Recognition of an ASCH domain-containing protein by a helical minibinder

A tyrosine, with its broad aromatic ring and polar tip, sits in a loop of an ASCH domain-containing protein from Pseudomonadota. The site around it includes strands bearing histidines and aliphatic side chains, and a helical stretch with further aromatic rings and an arginine. The binder is a helical miniprotein of 90 residues.

The target sequence is: MKKLHLVLAGRWYDKIAQGEKTSEYRECKPYWNDRLGRVAYDIGSGARYSVVFHRGYTARTMEFVIDDVFQTTAKNDLNLPRVWEIKLGTKIS

The starting binder sequence is: MRAFSPAARAAARRRVAGLGLKSSGEYRAYFELMMEREDYEGAFAVLLEEIERRYPDFDEAEFVRLFRRISRDPESAKSFVEAQFEFLNQ

Backbone model:
Amino acid sequence: MKKLHLVLAGRWYDKIAQGEKTSEYRECKPYWNDRLGRVAYDIGSGARYSVVFHRGYTARTMEFVIDDVFQTTAKNDLNLPRVWEIKLGTKIS
Amino acid sequence: MRAFSPAARAAARRRVAGLGLKSSGEYRAYFELMMEREDYEGAFAVLLEEIERRYPDFDEAEFVRLFRRISRDPESAKSFVEAQFEFLNQ
């Protein structure tokens, strides 16, 4: 299973760990377009992907299945008109 | 990208320290150059130097152990290093 690594500030990490937050968002910048576009393509081609969240620069991690990756104009916690959405599935660890 | 020996990491750290980098912008520029040149020892050294500079409570030993564990999968190692440096730019 392919893995995407992301680092989160502790507040956002904890919200996901507690089940309060079920999607993670990123700006539609060239950096994320390249990386998340690849993830979205691979998932659409039948690959399984997970995300490994890191709590800042600590050794704490947690892993979720990625259910979907797509661009959206829906309300988001970045308060931007268009973002990448990483929709989280089952917690693996 | 694979984990580096302790000696290789120490040598890269000395090399980066000798550059006299002062600002987050300089660290980012050097990191990006090292990644472009596939000098992953240099890139990781820049990452560690910048984290330590900005986060004095940083536990480097635990971070390096985490990196070594992740580096058993080379694609994960590159993704990890890139993600950690991207977070510094937030």
């Amino acid at each position: 299973m392919k893995k995407l690594h992301l680092v989160l500030a502790g507040r956002w990490y904890d919200k996901i760990a507690q089940g309060e937050k079920t999607s993670e968002y990123r700006e539609c910048k060239p950096y994320w377009n390249d990386r998340l576009g690849r993830v979205a393509y691979d998932i659409g081609s039948g690959a399984r992907y997970s995300v490994v969240f890191h709590r800042g620069y600590t050794a704490r991690t947690m892993e979720f299945v990625i259910d979907d990756v797509f661009q959206t104009t829906a309300k988001n916690d970045l308060n931007l008109p268009r973002v990448w959405e990483i929709k989280l599935g089952t917690k693996i660890s | 990208m694979r984990a580096f020996s302790p000696a290789a990491r120490a040598a890269a750290r000395r090399r980066v320290a000798g550059l006299g980098l002062k600002s987050s912008g300089e660290y980012r520029a050097y990191f990006e150059l090292m990644m472009e040149r596939e000098d992953y020892e240099g890139a990781f050294a820049v990452l560690l130097e910048e984290i330590e500079r900005r986060y004095p409570d940083f536990d480097e030993a635990e971070f390096v152990r985490l990196f070594r564990r992740i580096s058993r999968d080379p694609e994960s190692a590159k993704s990890f290093v890139e993600a950690q440096f991207e977070f510094l730019n937030q």

All structures and outcomes here are computed predictions, and none has been tested experimentally. Each mutant is made from the best design so far and compared with it. At the outset, the model cannot place the binder on the target with confidence.

Per the model, F58Y probably lowers affinity for the target. The mutation adds a hydroxyl to an aromatic ring in a binder loop. Neither version docks reliably, so there are no contacts to explain the loss, and Phe58 stays.

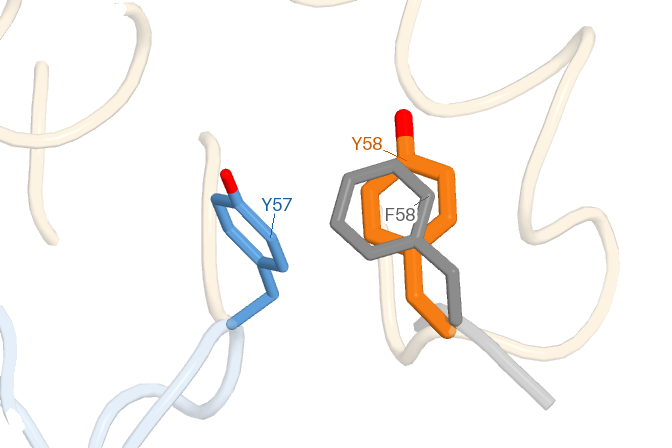
F58Y near target Tyr57, with the old side chain in gray, the new one in orange and target residues in blue, as in all the close-ups. These views use one predicted model apiece and draw its polar contacts as dashes; the text goes by what most predictions agree on, which may be fewer bonds.

Predicted binding by the F87N mutant trails that of the starting design. A large nonpolar ring in the binder's fifth helix becomes a small polar amide. The placement remains uncertain, which leaves the cause open, and the mutation is dropped.

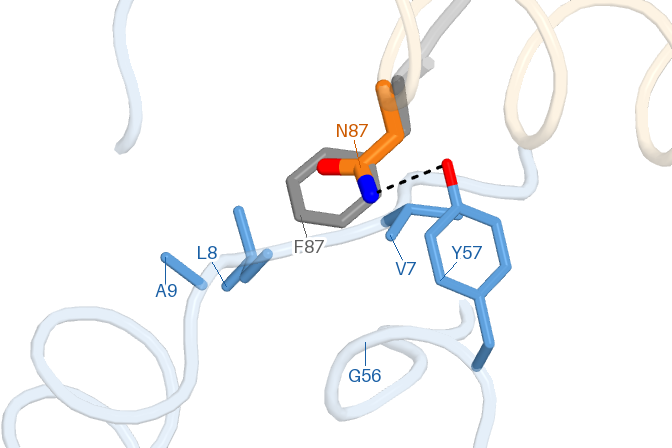
F87N with target Val7, Leu8, Ala9, Gly56 and Tyr57.

Relative to the starting design, F58P makes the modelled interaction weaker. Proline removes the loop's aromatic ring and restricts its backbone, but without a credible complex neither effect can be blamed. Phenylalanine is retained over both alternatives.

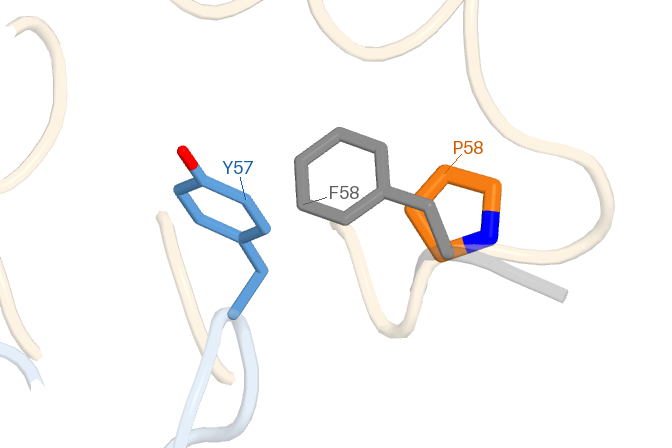
F58P with target Tyr57.

If the binder is given L66N, it is expected to bind the target less well. Asparagine in the fourth helix is more polar than leucine and less suited to helical structure. Either property could matter, but again no dependable binding arrangement emerges, and Leu66 is kept.

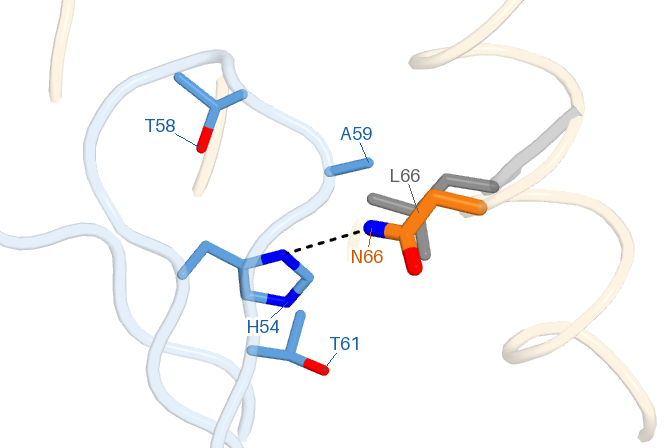
L66N with target His54, Thr58, Ala59 and Thr61.

According to the model, S76D probably boosts affinity greatly. The binder now takes up a well-defined position, with Asp76 of its fifth helix just grazing target Lys3 and His5. A carboxylate may benefit from the nearby positive charge of the lysine, although such light contact does not fully explain so large a gain. This mutant becomes the best design so far.

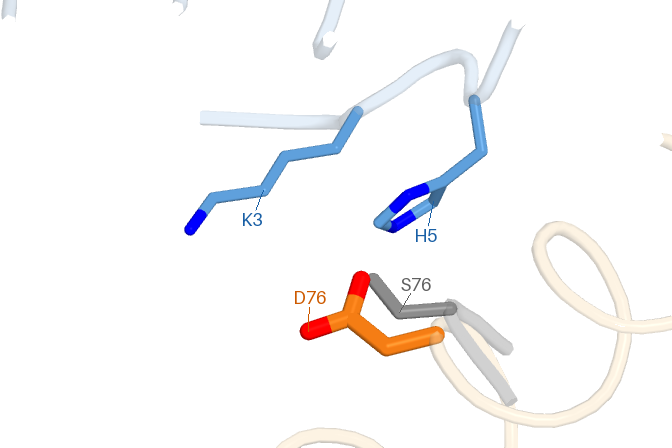
S76D with target Lys3 and His5.

Computed binding by the D76W mutant falls far behind that of the best design so far. The light contact with target Lys3 and His5 gives way to a complex the model can no longer settle on. Neither small serine nor bulky tryptophan supports a defined placement, which suggests that aspartate's charge matters more than its size. Asp76 stays.

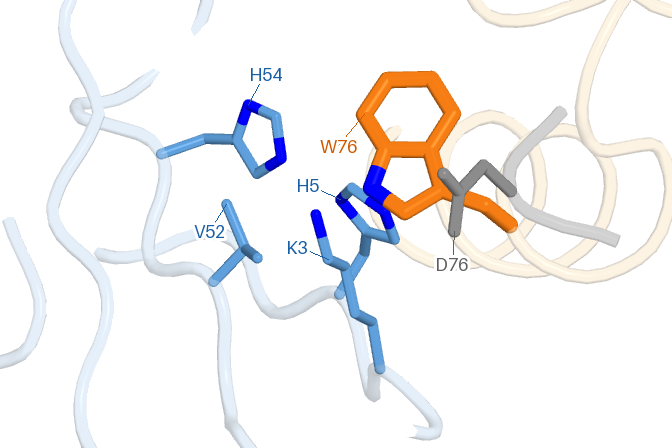
D76W, laid onto the earlier design's pose, with target Lys3, His5, Val52 and His54.

Compared with the best design so far, A83N makes the predicted interaction much weaker. Ala83, in the binder's fifth helix, rests against His5 and Leu6 of a target strand, and with asparagine the docking becomes uncertain. A methyl group plausibly lets helix and strand approach closely, whereas an amide needs more room and hydrogen-bonding partners. The alanine is retained.

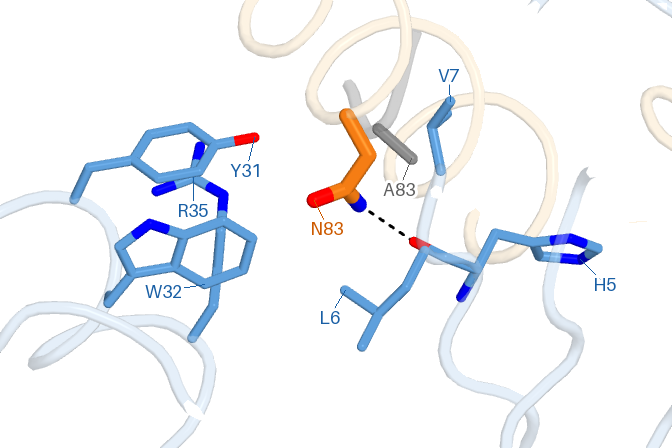
A83N with target His5, Leu6, Val7, Tyr31, Trp32 and Arg35.

Given E86V, the binder is predicted to hold the target less tightly. Glu86, further along the same helix, lies against target Tyr31 and Trp32, while valine reaches only Tyr31. The hydrogen bond from the backbone of binder Glu82 to Tyr31 also disappears. Valine may be too short to cover this aromatic patch well, though this mutant cannot show which lost contact, if any, matters. Glu86 is kept.

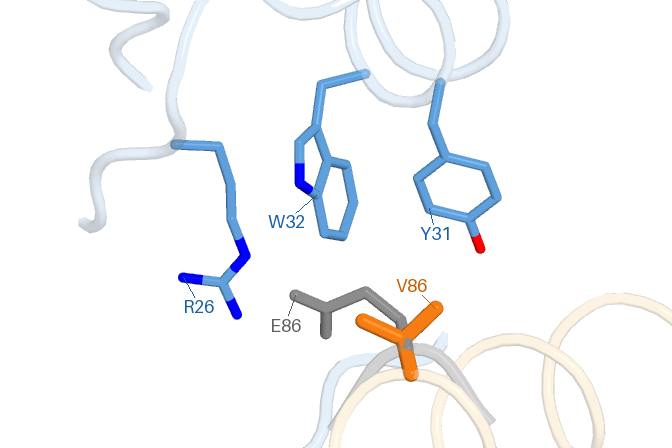
E86V with target Arg26, Tyr31 and Trp32.

Per the model, F87M probably lowers affinity sharply. In the docked binder, Phe87 nestles among target Val7, Leu8, Ala9, Gly56 and Tyr57, bridging a strand and the tyrosine's loop. With methionine, the binder has no reliable position. Since methionine is also nonpolar, the inference is that this spot needs the breadth and rigidity of a ring. Phe87 stays.

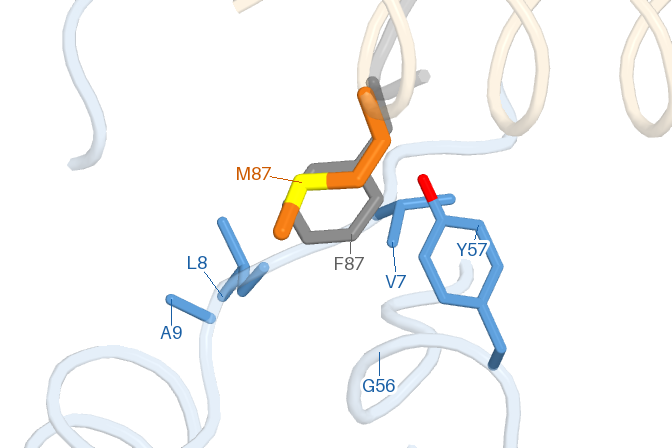
F87M with target Val7, Leu8, Ala9, Gly56 and Tyr57.

Modelled binding by the L66K mutant trails that of the best design so far. Binder Leu66 touches target Ala59, and lysine keeps that contact while adding hydrogen bonds to target His54 and the backbone of Thr58. Elsewhere, binder Asp76 and Phe80 gain contact with target His5, the aspartate through a hydrogen bond. However, binder Ser79 loses its packing and its hydrogen bond to the His5 backbone, and binder Ala83 parts from target Leu6.

The new polar contacts thus seem to come at the cost of the fifth helix's fit along the strand. Taken with L66N, the result suggests that position 66 prefers a nonpolar side chain, and leucine remains.

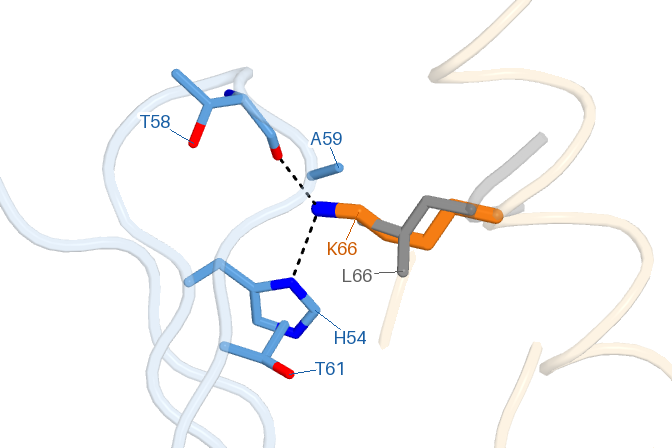
L66K with target His54, Thr58, Ala59 and Thr61.

Relative to the best design so far, E62D makes the computed interaction neither clearly stronger nor weaker. Both acids, in the binder's fourth helix, only brush target Ala59, so shortening the side chain presumably changes little. Binder Ala83 loses touch with target Leu6 here too, at no evident cost. The mutation is not carried forward.

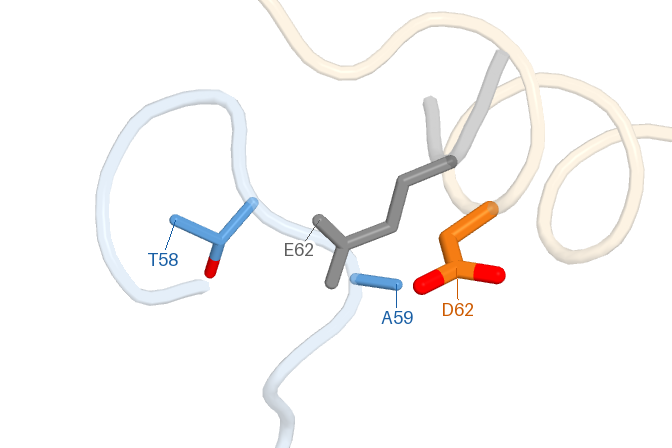
E62D with target Thr58 and Ala59.

If the binder is given Y55Q, it is predicted to bind the target better. Position 55 lies in a binder loop and packs against target Tyr57 as either tyrosine or glutamine. A slimmer, more flexible side chain may fit more easily beside that ring, but the unchanged contacts do not establish a reason. Gln55 joins Asp76 in the best design so far.

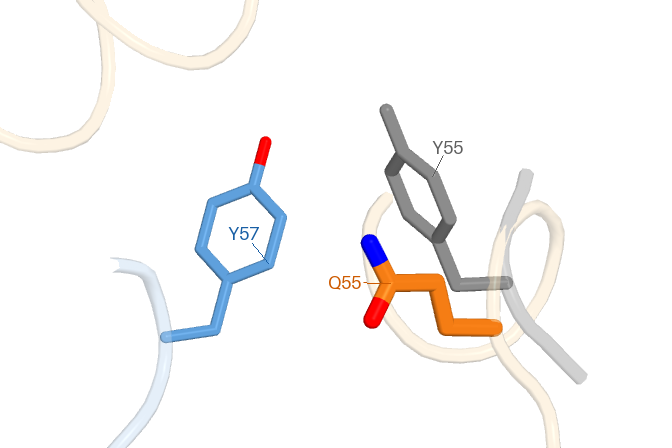
Y55Q with target Tyr57.

The model indicates that I70V probably lowers affinity by a wide margin. Isoleucine and valine in the binder's fourth helix both touch target His5. The backbone of binder Leu88 gains a hydrogen bond to target Tyr57, while binder Ala83 leaves target Leu6, a separation that was harmless with E62D. These contacts hardly account for the drop. One possibility is that the missing carbon loosens packing against the histidine or within the binder. Ile70 is retained.

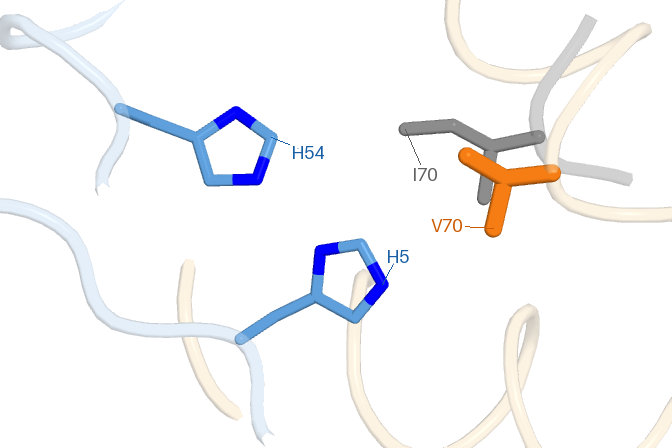
I70V with target His5 and His54.

Predicted binding by the F87V mutant lags far behind that of the best design so far. The ring that spans target Val7, Leu8, Ala9, Gly56 and Tyr57 becomes a short branched group, and the complex is no longer well defined. Asparagine, methionine and valine have each fared worse than phenylalanine, consistent with a need for a large, flat, nonpolar surface. Phe87 again stays.

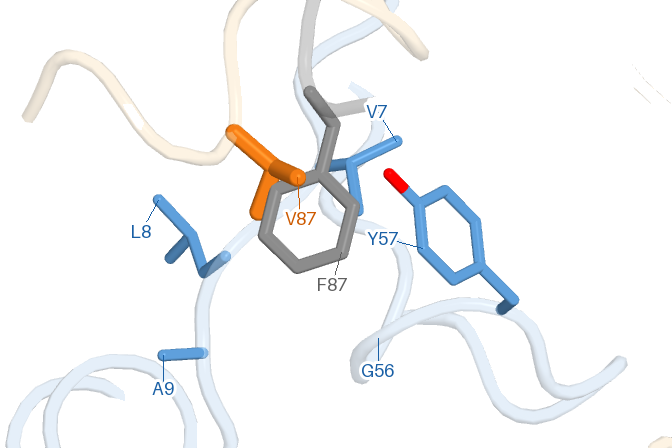
F87V with target Val7, Leu8, Ala9, Gly56 and Tyr57.

Against the best design so far, Q84L makes the modelled interaction stronger. Gln84 in the binder's fifth helix touches target Val7, whereas leucine lies against target Tyr57. Packing also appears between binder Leu66 and target His54, binder Phe80 and target His5, and binder Glu82 and target Arg35. A nonpolar side chain plausibly suits the tyrosine ring and helps the binder settle more closely across the site. Leu84 is carried forward.

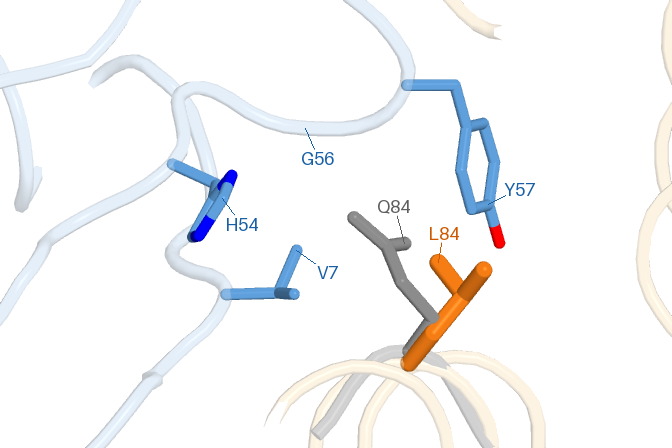
Q84L with target Val7, His54, Gly56 and Tyr57.

With E86I, the binder is expected to bind the target about as well as before. Like valine, isoleucine keeps contact with target Tyr31, while the contact with target Trp32 and the Glu82 backbone hydrogen bond are lost. Those losses therefore need not be costly in themselves. Isoleucine's extra carbon may compensate, or the binder may be more tolerant now that it carries Gln55 and Leu84. With no clear gain, Glu86 remains.

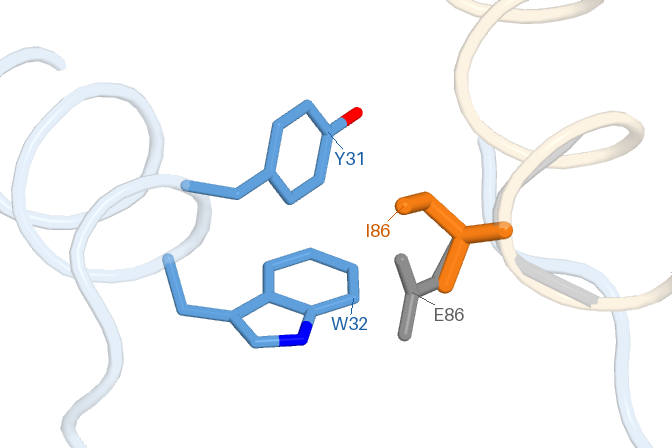
E86I with target Tyr31 and Trp32.

Per the model, S79E probably lowers affinity substantially. Ser79, in the binder's fifth helix, packs against target His5 and hydrogen-bonds to its backbone. Glutamate preserves both interactions, touches target Leu4 and forms a salt bridge with target Arg35, while binder Asp76 gains packing and a hydrogen bond with His5. Yet binder Phe63, Leu66 and Glu82 lose their packing against target Thr58, His54 and Arg35, respectively. The longer side chain may shift the binder out of its close fit and compete with Glu82 for the arginine. Ser79 is kept.

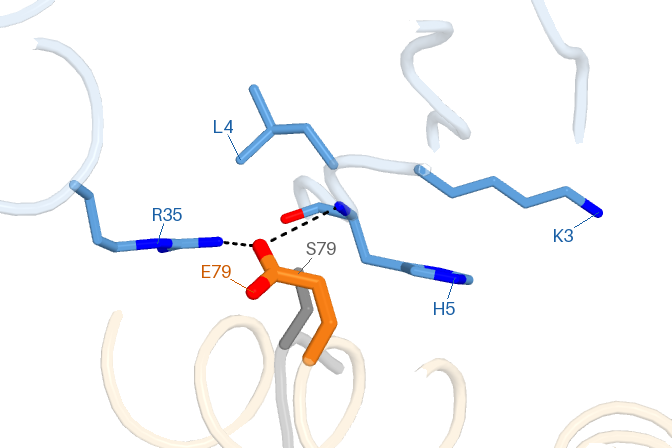
S79E with target Lys3, Leu4, His5 and Arg35.

The best design overall combines S76D, Y55Q and Q84L. It is predicted to bind far better than the starting design, and its interface is modelled with confidence.

Its sequence is: MRAFSPAARAAARRRVAGLGLKSSGEYRAYFELMMEREDYEGAFAVLLEEIERRQPDFDEAEFVRLFRRISRDPEDAKSFVEALFEFLNQ

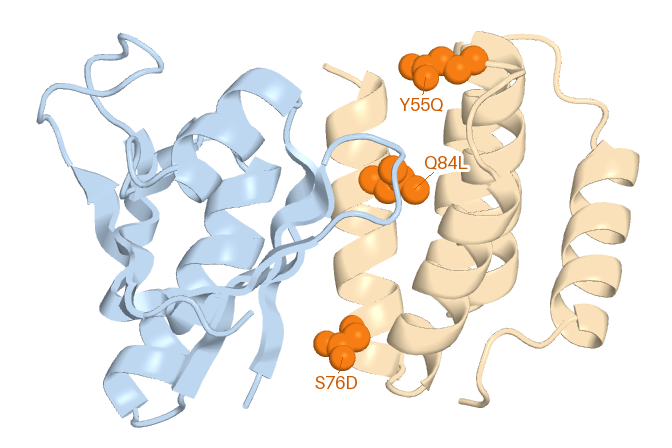
The final complex, with the target in pale blue, the binder in pale orange and the side chains that differ from the start as orange spheres.

For this target, the predictions favor a largely nonpolar cradle around Tyr57, formed by binder Ile51, Phe63, Leu84, Phe87 and Leu88, with glutamine preferred to tyrosine at position 55. Position 87 needs a broad ring that also reaches the target strand. Along that strand, the model prefers small residues, serine at 79 for the His5 backbone and alanine at 83 for close approach. Binder Ile70 and Phe80 pack against target His5, and Leu66 covers target His54 and Ala59.

Acidic residues belong at the margins. Aspartate is favored at binder position 76 despite its scant direct contact, and Glu82 pairs with target Arg35. Position 86, beside the target's aromatic patch, accepts glutamate or isoleucine. The predictions argue against shrinking the side chains at 70 or 87, enlarging those at 79 or 83, putting tryptophan at 76, or making 66 polar. An added hydrogen bond or salt bridge is not favored when it comes at the expense of the surrounding fit.